Client: One leucine catches my eye, on a helical face of this cyclic nucleotide-binding domain-containing protein from FCB group bacteria.

The target is: MNLPWRRRRDVGRWADIPLFAELSNREIQELGKVLQSKTYQSGETVFQQGSPGVGLFVVMVGSVEVRQEEEDGTFLRLASMKPGEFFGELALLDDSHRTATAVAVDETSIVALYRTDLLALAETKPRLGVKILMQLSQIVAERLRRTNRALKDVRLMADSVKDGA

My starting minibinder, 64 residues long, is: MTVEEVFEELFEDMQKLFNFAKEVFPRVLKSGSKDGKKSEKDWQEFFEELSEEFLEIYEENLKN

A model of the two together, with the target as the first chain:
């Protein structure tokens, strides 16, 4: 690998965030009025399992680990979020509590889009709201497709192991 | 959490997402149809295609 730096420690620009990629510069400025920036130290909790769902978070700098606490008190690592990636979207749609805990791995900056702000945005700036909703829908649909394929693979592997017994 | 449990949660989230989109979509048609004609058509095609794919996945997993 020569000199090209494949990744920054930050997202660089808002347009480089997939969720916001279809927004014009004006729309990014409007979105910025409702987004909130938050900073966390290494090890600090971004949100806790069992808390009310609040919204969607995008990592701008640093990284976040998503964990689920098992009944025996150990943690299952579910995901690691890099700059430009988002998490918490499942709780955004279901106004219930978080099923996982998000923790900053290093010094981390995020932007948050709350459910109430997304609803208000869809009413007051419907083109902007639709663009975000379409991108969110595409990303969730892609996750469903991948999980459906993984489910098929797990079923095939289970059949092979049983035959080999 | 098993892959099957993850699939079931994502499936429920897709249903909630579709219900949310149904609420938003008529507002977009009223307010932006004149200025957003291409976006409106892309939006309709997007959700029609996604809805068809979603239904196929749902029916496959109900039968199995």
């Amino acid at each position: 690998m020569n000199l090209p730096w494949r990744r920054r420690r930050d997202v660089g620009r808002w347009a480089d965030i997939p969720l916001f990629a279809e927004l014009s510069n004006r729309e990014i400025q409007e979105l910025g009025k409702v987004l909130q920036s938050k900073t966390y130290q290494s090890g600090e909790t971004v949100f806790q399992q069992g808390s009310p769902g609040v919204g969607l978070f995008v990592v701008m700098v640093g990284s976040v680990e998503v964990r689920q606490e098992e009944e025996d008190g150990t943690f299952l690592r579910l995901a690691s979020m890099k700059p430009g990636e988002f998490f918490g979207e499942l709780a955004l749609l279901d106004d219930s509590h978080r099923t996982a805990t998000a923790v900053a791995v290093d010094e981390t900056s995020i932007v948050a889009l709350y459910r109430t702000d997304l609803l208000a945005l869809a009413e007051t700036k419907p083109r902007l709201g639709v663009k975000i909703l379409m991108q969110l829908s595409q990303i969730v649909a892609e996750r469903l497709r991948r999980t459906n394929r993984a489910l098929k693979d797990v079923r095939l592997m289970a059949d092979s192991v049983k035959d080999g017994a | 959490m098993t892959v099957e449990e993850v699939f079931e949660e994502l499936f429920e989230d897709m249903q909630k997402l579709f219900n949310f989109a149904k609420e938003v979509f008529p507002r977009v048609l009223k307010s932006g149809s004149k200025d957003g004609k291409k976006s409106e058509k892309d939006w309709q095609e997007f959700f029609e295609e996604l809805s068809e794919e979603f239904l196929e996945i749902y029916e496959e997993n109900l039968k199995n």

Consultant: That is target L133, one of several hydrophobic residues on a surface that also carries many charges. Every structure and binding verdict here comes from computation, not experiment.

Client: Will the target be bound less tightly after the binder substitutions V3R/A21M/F54W?

Consultant: Yes, less tightly, by prediction. All three side chains grow, two in helix 1 and one in helix 2. Neither the start nor this variant can be placed reliably on the target, so contacts offer no explanation.

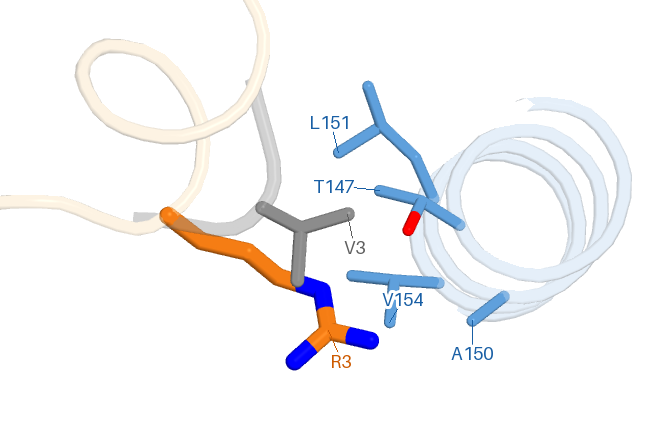
V3R near target T147, L151 and V154, with the old side chain gray, the new one orange and target residues blue. In every panel, a dashed line is a polar contact in that particular model; only those that persist from model to model count as bonds in the text.

Client: Tell me what R27K does to affinity for the target.

Consultant: It leaves predicted affinity about unchanged. The substitution keeps a positive charge in helix 1, and the binder's placement stays uncertain. The start remains the template, the design each trial builds on.

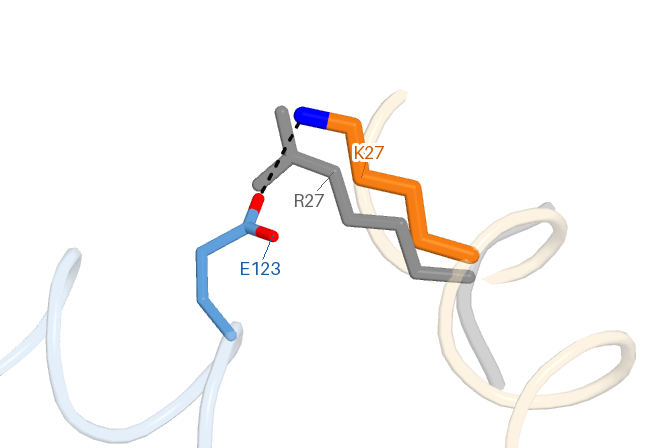
R27K beside target E123.

Client: Would S33D make the binder better?

Consultant: Probably not; it looks unchanged. The new loop aspartate forms a modelled salt bridge with target R127, but that brings no clear advantage, so serine stays.

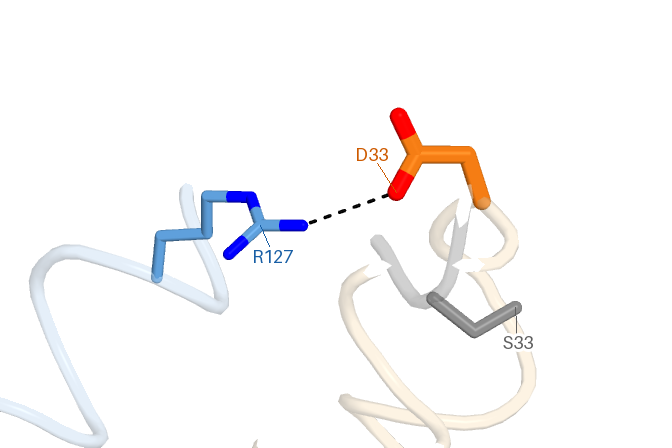
S33D beside target R127.

Client: Is D35S harmful or helpful to the complex?

Consultant: Neither; it is predicted to be roughly neutral. Serine removes a negative charge from helix 2 and hydrogen-bonds to target R127. Again, a polar contact with that arginine seems to count for little.

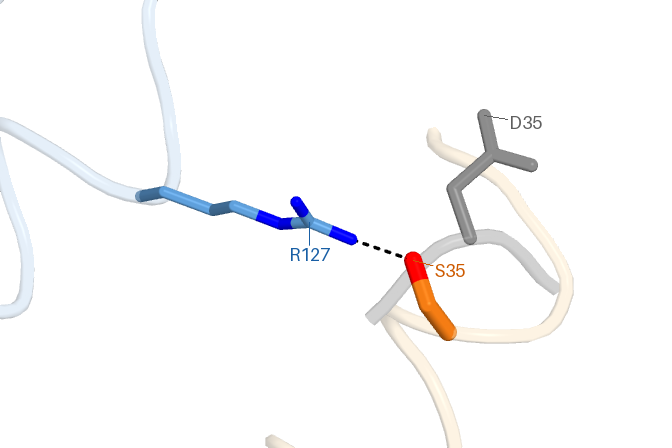
D35S near target R127, with the old binder overlaid on the new pose.

Client: Will the target be bound less tightly after L50K?

Consultant: Yes, weaker binding is expected. A hydrophobic side chain in helix 2 becomes charged, which could be costly if it needs burying, but neither version has a dependable bound structure to confirm that.

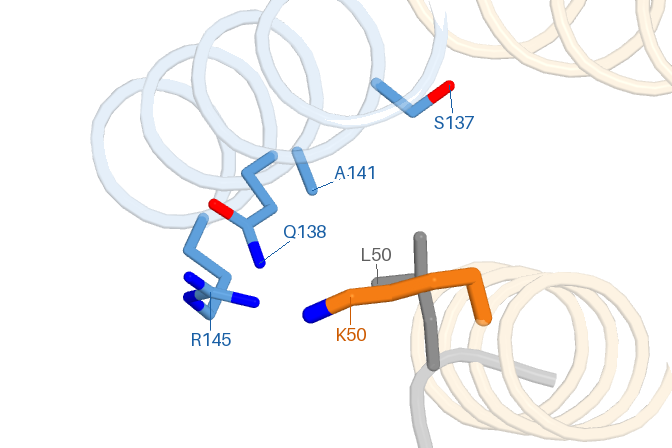
L50K with target S137, Q138, A141 and R145.

Client: What does V3S/W43E/F46L do to affinity?

Consultant: It lowers predicted affinity. Helix 2 gives up two aromatic side chains, and position 3 turns polar. Lost hydrophobic surface is a plausible cause, though there are no trustworthy contacts to compare.

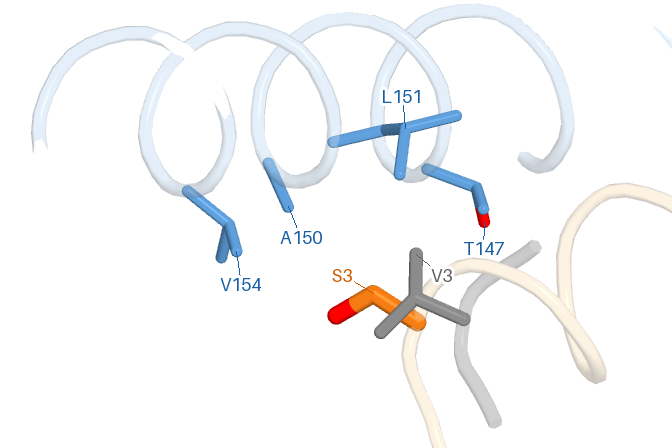
V3S with target T147, A150, L151 and V154.

Client: Would F7Y/K16Y/L17S improve the binder?

Consultant: Probably not; it looks worse. Helix 1 gains hydroxyl groups while losing a charge and a leucine. How it sits on the target is unresolved, and so is the cause. The start is still the template.

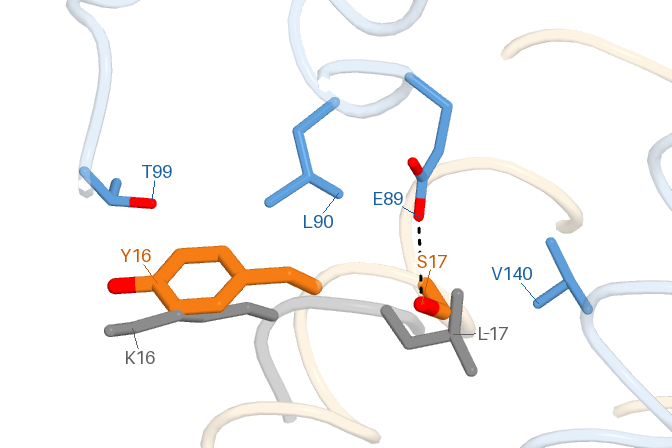
L17S and K16Y with target E89, L90, T99 and V140, the old binder overlaid on the new pose.

Client: Is R27K/I57V/N61H harmful or helpful?

Consultant: Helpful, with a large predicted gain, and the binder now takes a well-defined position. In helix 1, K27 lies against target L119, A122 and E123. In helix 2, V57 meets target L144 and N148, while H61 hydrogen-bonds to target N148 and R155 and rests against L151 and K152.

Histidine offers both a flat ring and polar nitrogens, which may suit that mixed patch, but this trial cannot apportion the credit. All three substitutions enter the template.

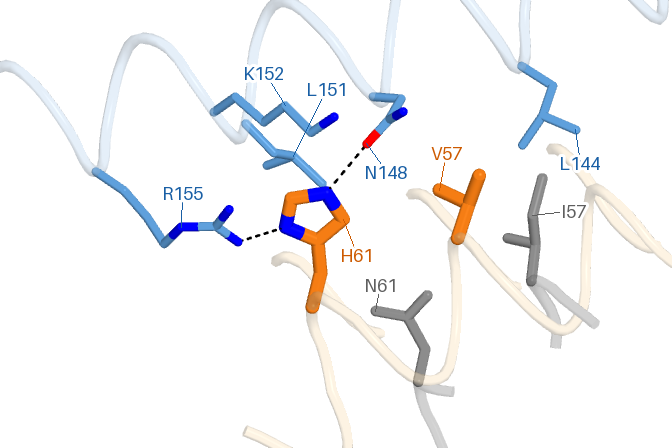
N61H and I57V with target L144, N148, L151, K152 and R155, the old binder overlaid on the new pose.

Client: Will the target be held less tightly after D13S/F20M/F25Q?

Consultant: Yes, far less tightly in the prediction. In the template, D13 forms a salt bridge with target R143, F20 nestles among target leucines including L93, L118 and L133, and F25 also touches L133. With the charge and both rings gone from helix 1, no reliable binding arrangement remains. Any of those losses could contribute.

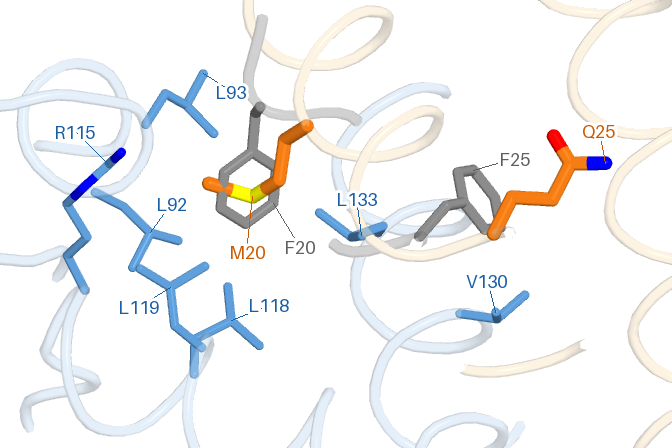
F20M and F25Q with target L93, L118, L119, V130 and L133.

Client: Tell me what V24F does to affinity.

Consultant: It raises predicted affinity. Valine at this helix 1 position reaches only target L133, whereas phenylalanine also reaches L118, L119, A122, G129 and V130. The ring appears to fill a hydrophobic hollow, where the small alanine and glycine leave room.

Its neighbors adjust: binder K27 gains a salt bridge with target E123, and binder V28 shifts from target P126 to A122. Binder F20 and A21 lose their packing with target L136 and L133, respectively. F24 joins the template.

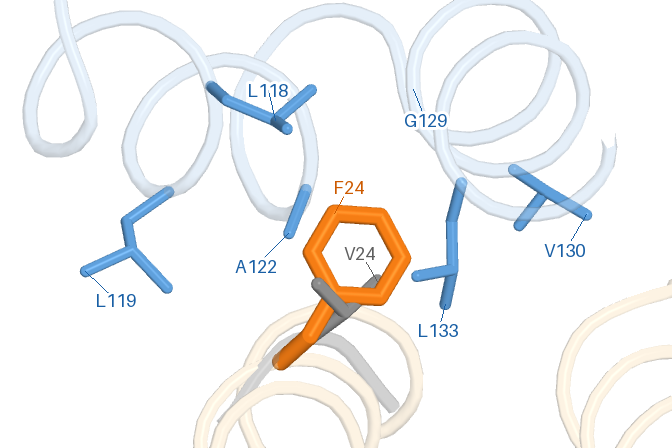
V24F among target L118, L119, A122, G129, V130 and L133.

Client: Would K27R make the binder better?

Consultant: Probably not; it looks about the same. Arginine keeps lysine's contact with target L119 and salt bridge with E123, and adds a touch on A122. Either long, positive side chain seems to serve, suggesting that the earlier gain owes more to I57V, N61H or both. The template keeps K27.

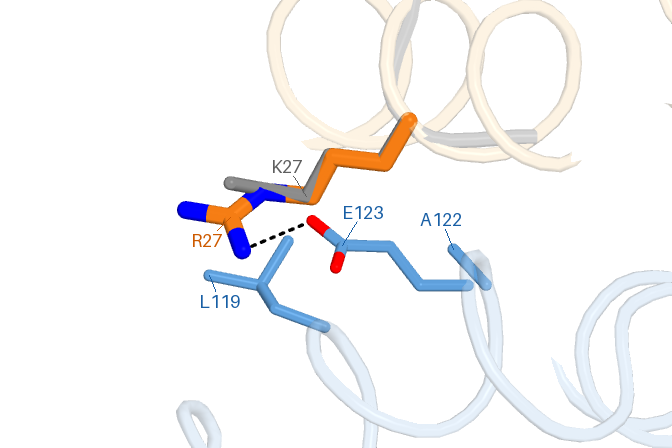
K27R with target L119, A122 and E123.

Client: Does F20Y/F46Y/E53V harm or help the complex?

Consultant: It harms the modelled complex greatly, leaving the binder without a clear placement. In the template, F20 sits among target leucines, F46 lies against target M134, S137 and Q138, and E53 touches target L144 and pairs with R145. Burying new hydroxyls could be costly, as could losing that salt bridge; the effects cannot be separated.

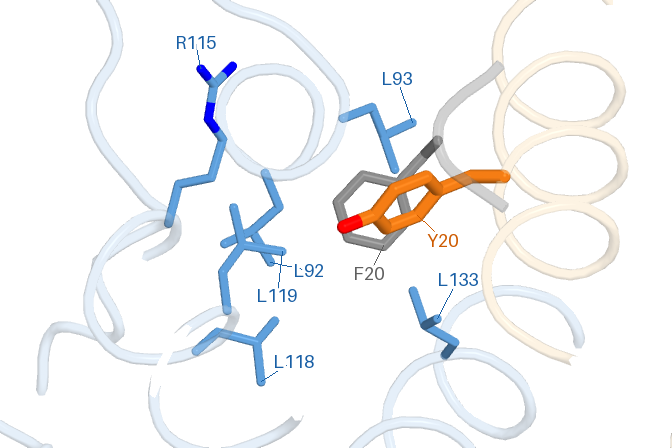
F20Y with target L92, L93, R115, L118, L119 and L133.

Client: Will the target be bound less tightly after D35S on this template?

Consultant: No, about equally tightly, as computed. Aspartate and serine both only graze target R127, which fits a tolerant position at the rim. D35 stays.

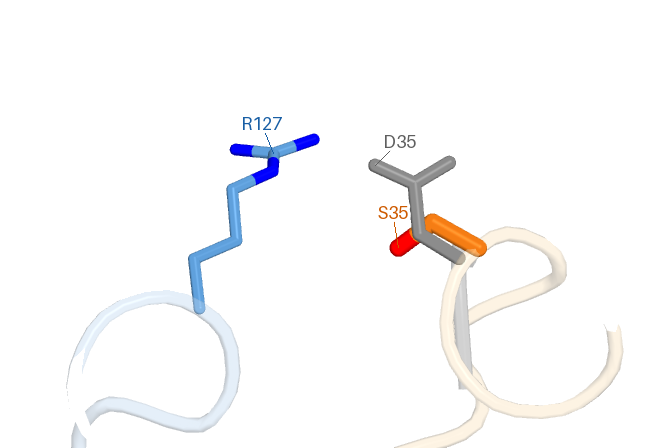
D35S beside target R127.

Client: What happens to affinity with A21S/F24Y/V28T?

Consultant: It is predicted to fall sharply. Binder Y24 keeps target A122, G129 and V130 but loses L118, L119 and L133. Binder T28 touches target P126 instead of A122, and position 21 still just brushes L133. Binder F20 also loses target R115 and L118, and binder E23 loses L119.

Each substitution brings a hydroxyl toward a largely hydrophobic surface, which may unsettle the packing, though none is tested alone. The template stands.

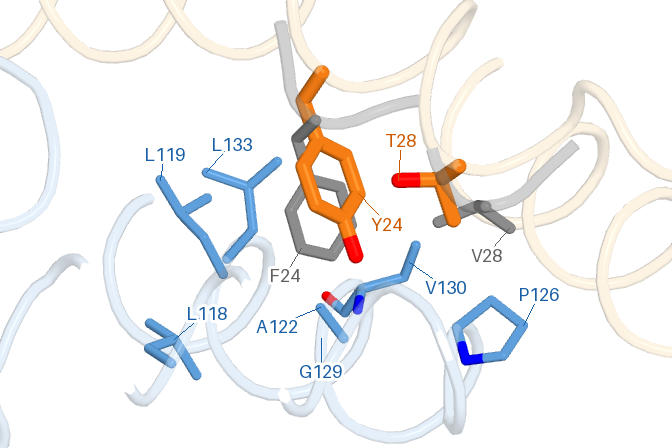
F24Y and V28T with target L118, L119, A122, P126, V130 and L133.

Client: Would D13N/K27H/L50G make a better binder?

Consultant: Probably not; it looks far worse, and its position on the target becomes uncertain. The substitutions replace the charged partners of target R143 and E123 and remove the leucine covering target A141. Glycine may also destabilize helix 2. Which loss matters most is unclear.

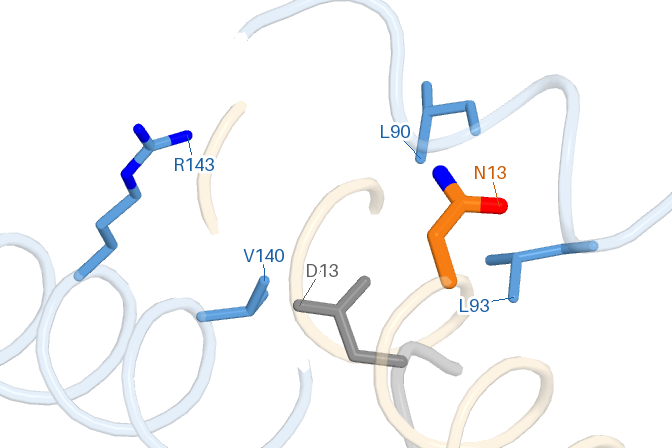
D13N with target L90, L93, V140 and R143.

Client: Is L17F harmful or helpful to the complex?

Consultant: Harmful, by a large predicted margin. Leucine in helix 1 fits against target L93, S137 and V140; phenylalanine keeps L93 and S137 but loses V140. Binder D13 loses its salt bridge with target R143 and touches L90 instead. Binder L10 and E53 lose target R143 and L144, respectively, although binder V28 gains target V130. The ring seems too bulky or wrongly shaped for this spot, displacing its neighbors, so L17 stays.

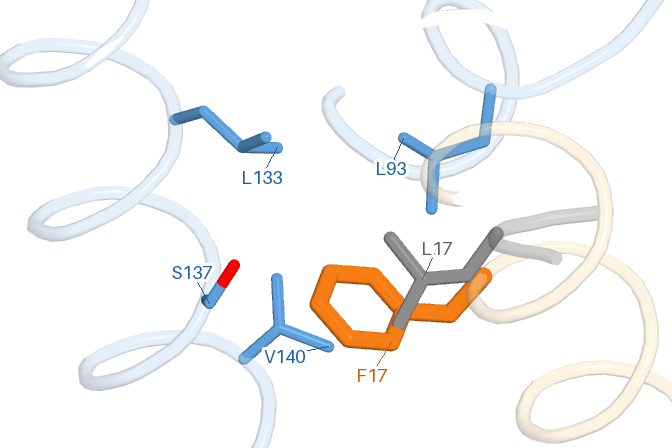
L17F with target L93, L133, S137 and V140.

Client: Which design comes out best overall?

Consultant: The one carrying V24F/R27K/I57V/N61H. It has a confidently modelled interface and is predicted to bind far better than the start.

Its sequence is: MTVEEVFEELFEDMQKLFNFAKEFFPKVLKSGSKDGKKSEKDWQEFFEELSEEFLEVYEEHLKN

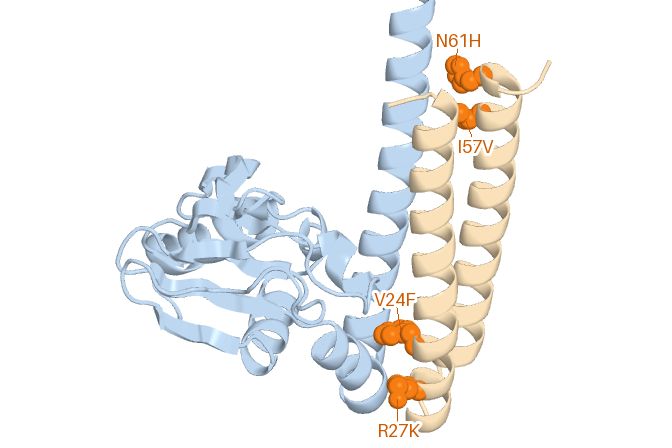
The whole final complex, with the target pale blue, the binder pale orange and side chains that differ from the start as orange spheres.

Client: So what does this target want from a binder?

Consultant: The predictions favor two helices presenting closely fitted hydrophobic side chains. On binder helix 1, that means phenylalanines at 20 and 24 against target L118, L119 and L133, and leucine at 17 against V140. Single substitutions give the clearest lesson: a ring helps at 24 and hurts at 17.

On helix 2, binder W43 and F46 cover target M134 and S137, L50 covers target A141, and V57 and H61 together suit the patch around target N148. Complementary charges border this core: binder D13 with target R143, binder E53 with target R145, and lysine or arginine at 27 with target E123. Their individual worth is less certain.

The predictions show little reward for polar contacts with target R127. They disfavor lysine at 50, and combinations that add hydroxyls to the hydrophobic face or strip away its rings and neighboring salt bridges.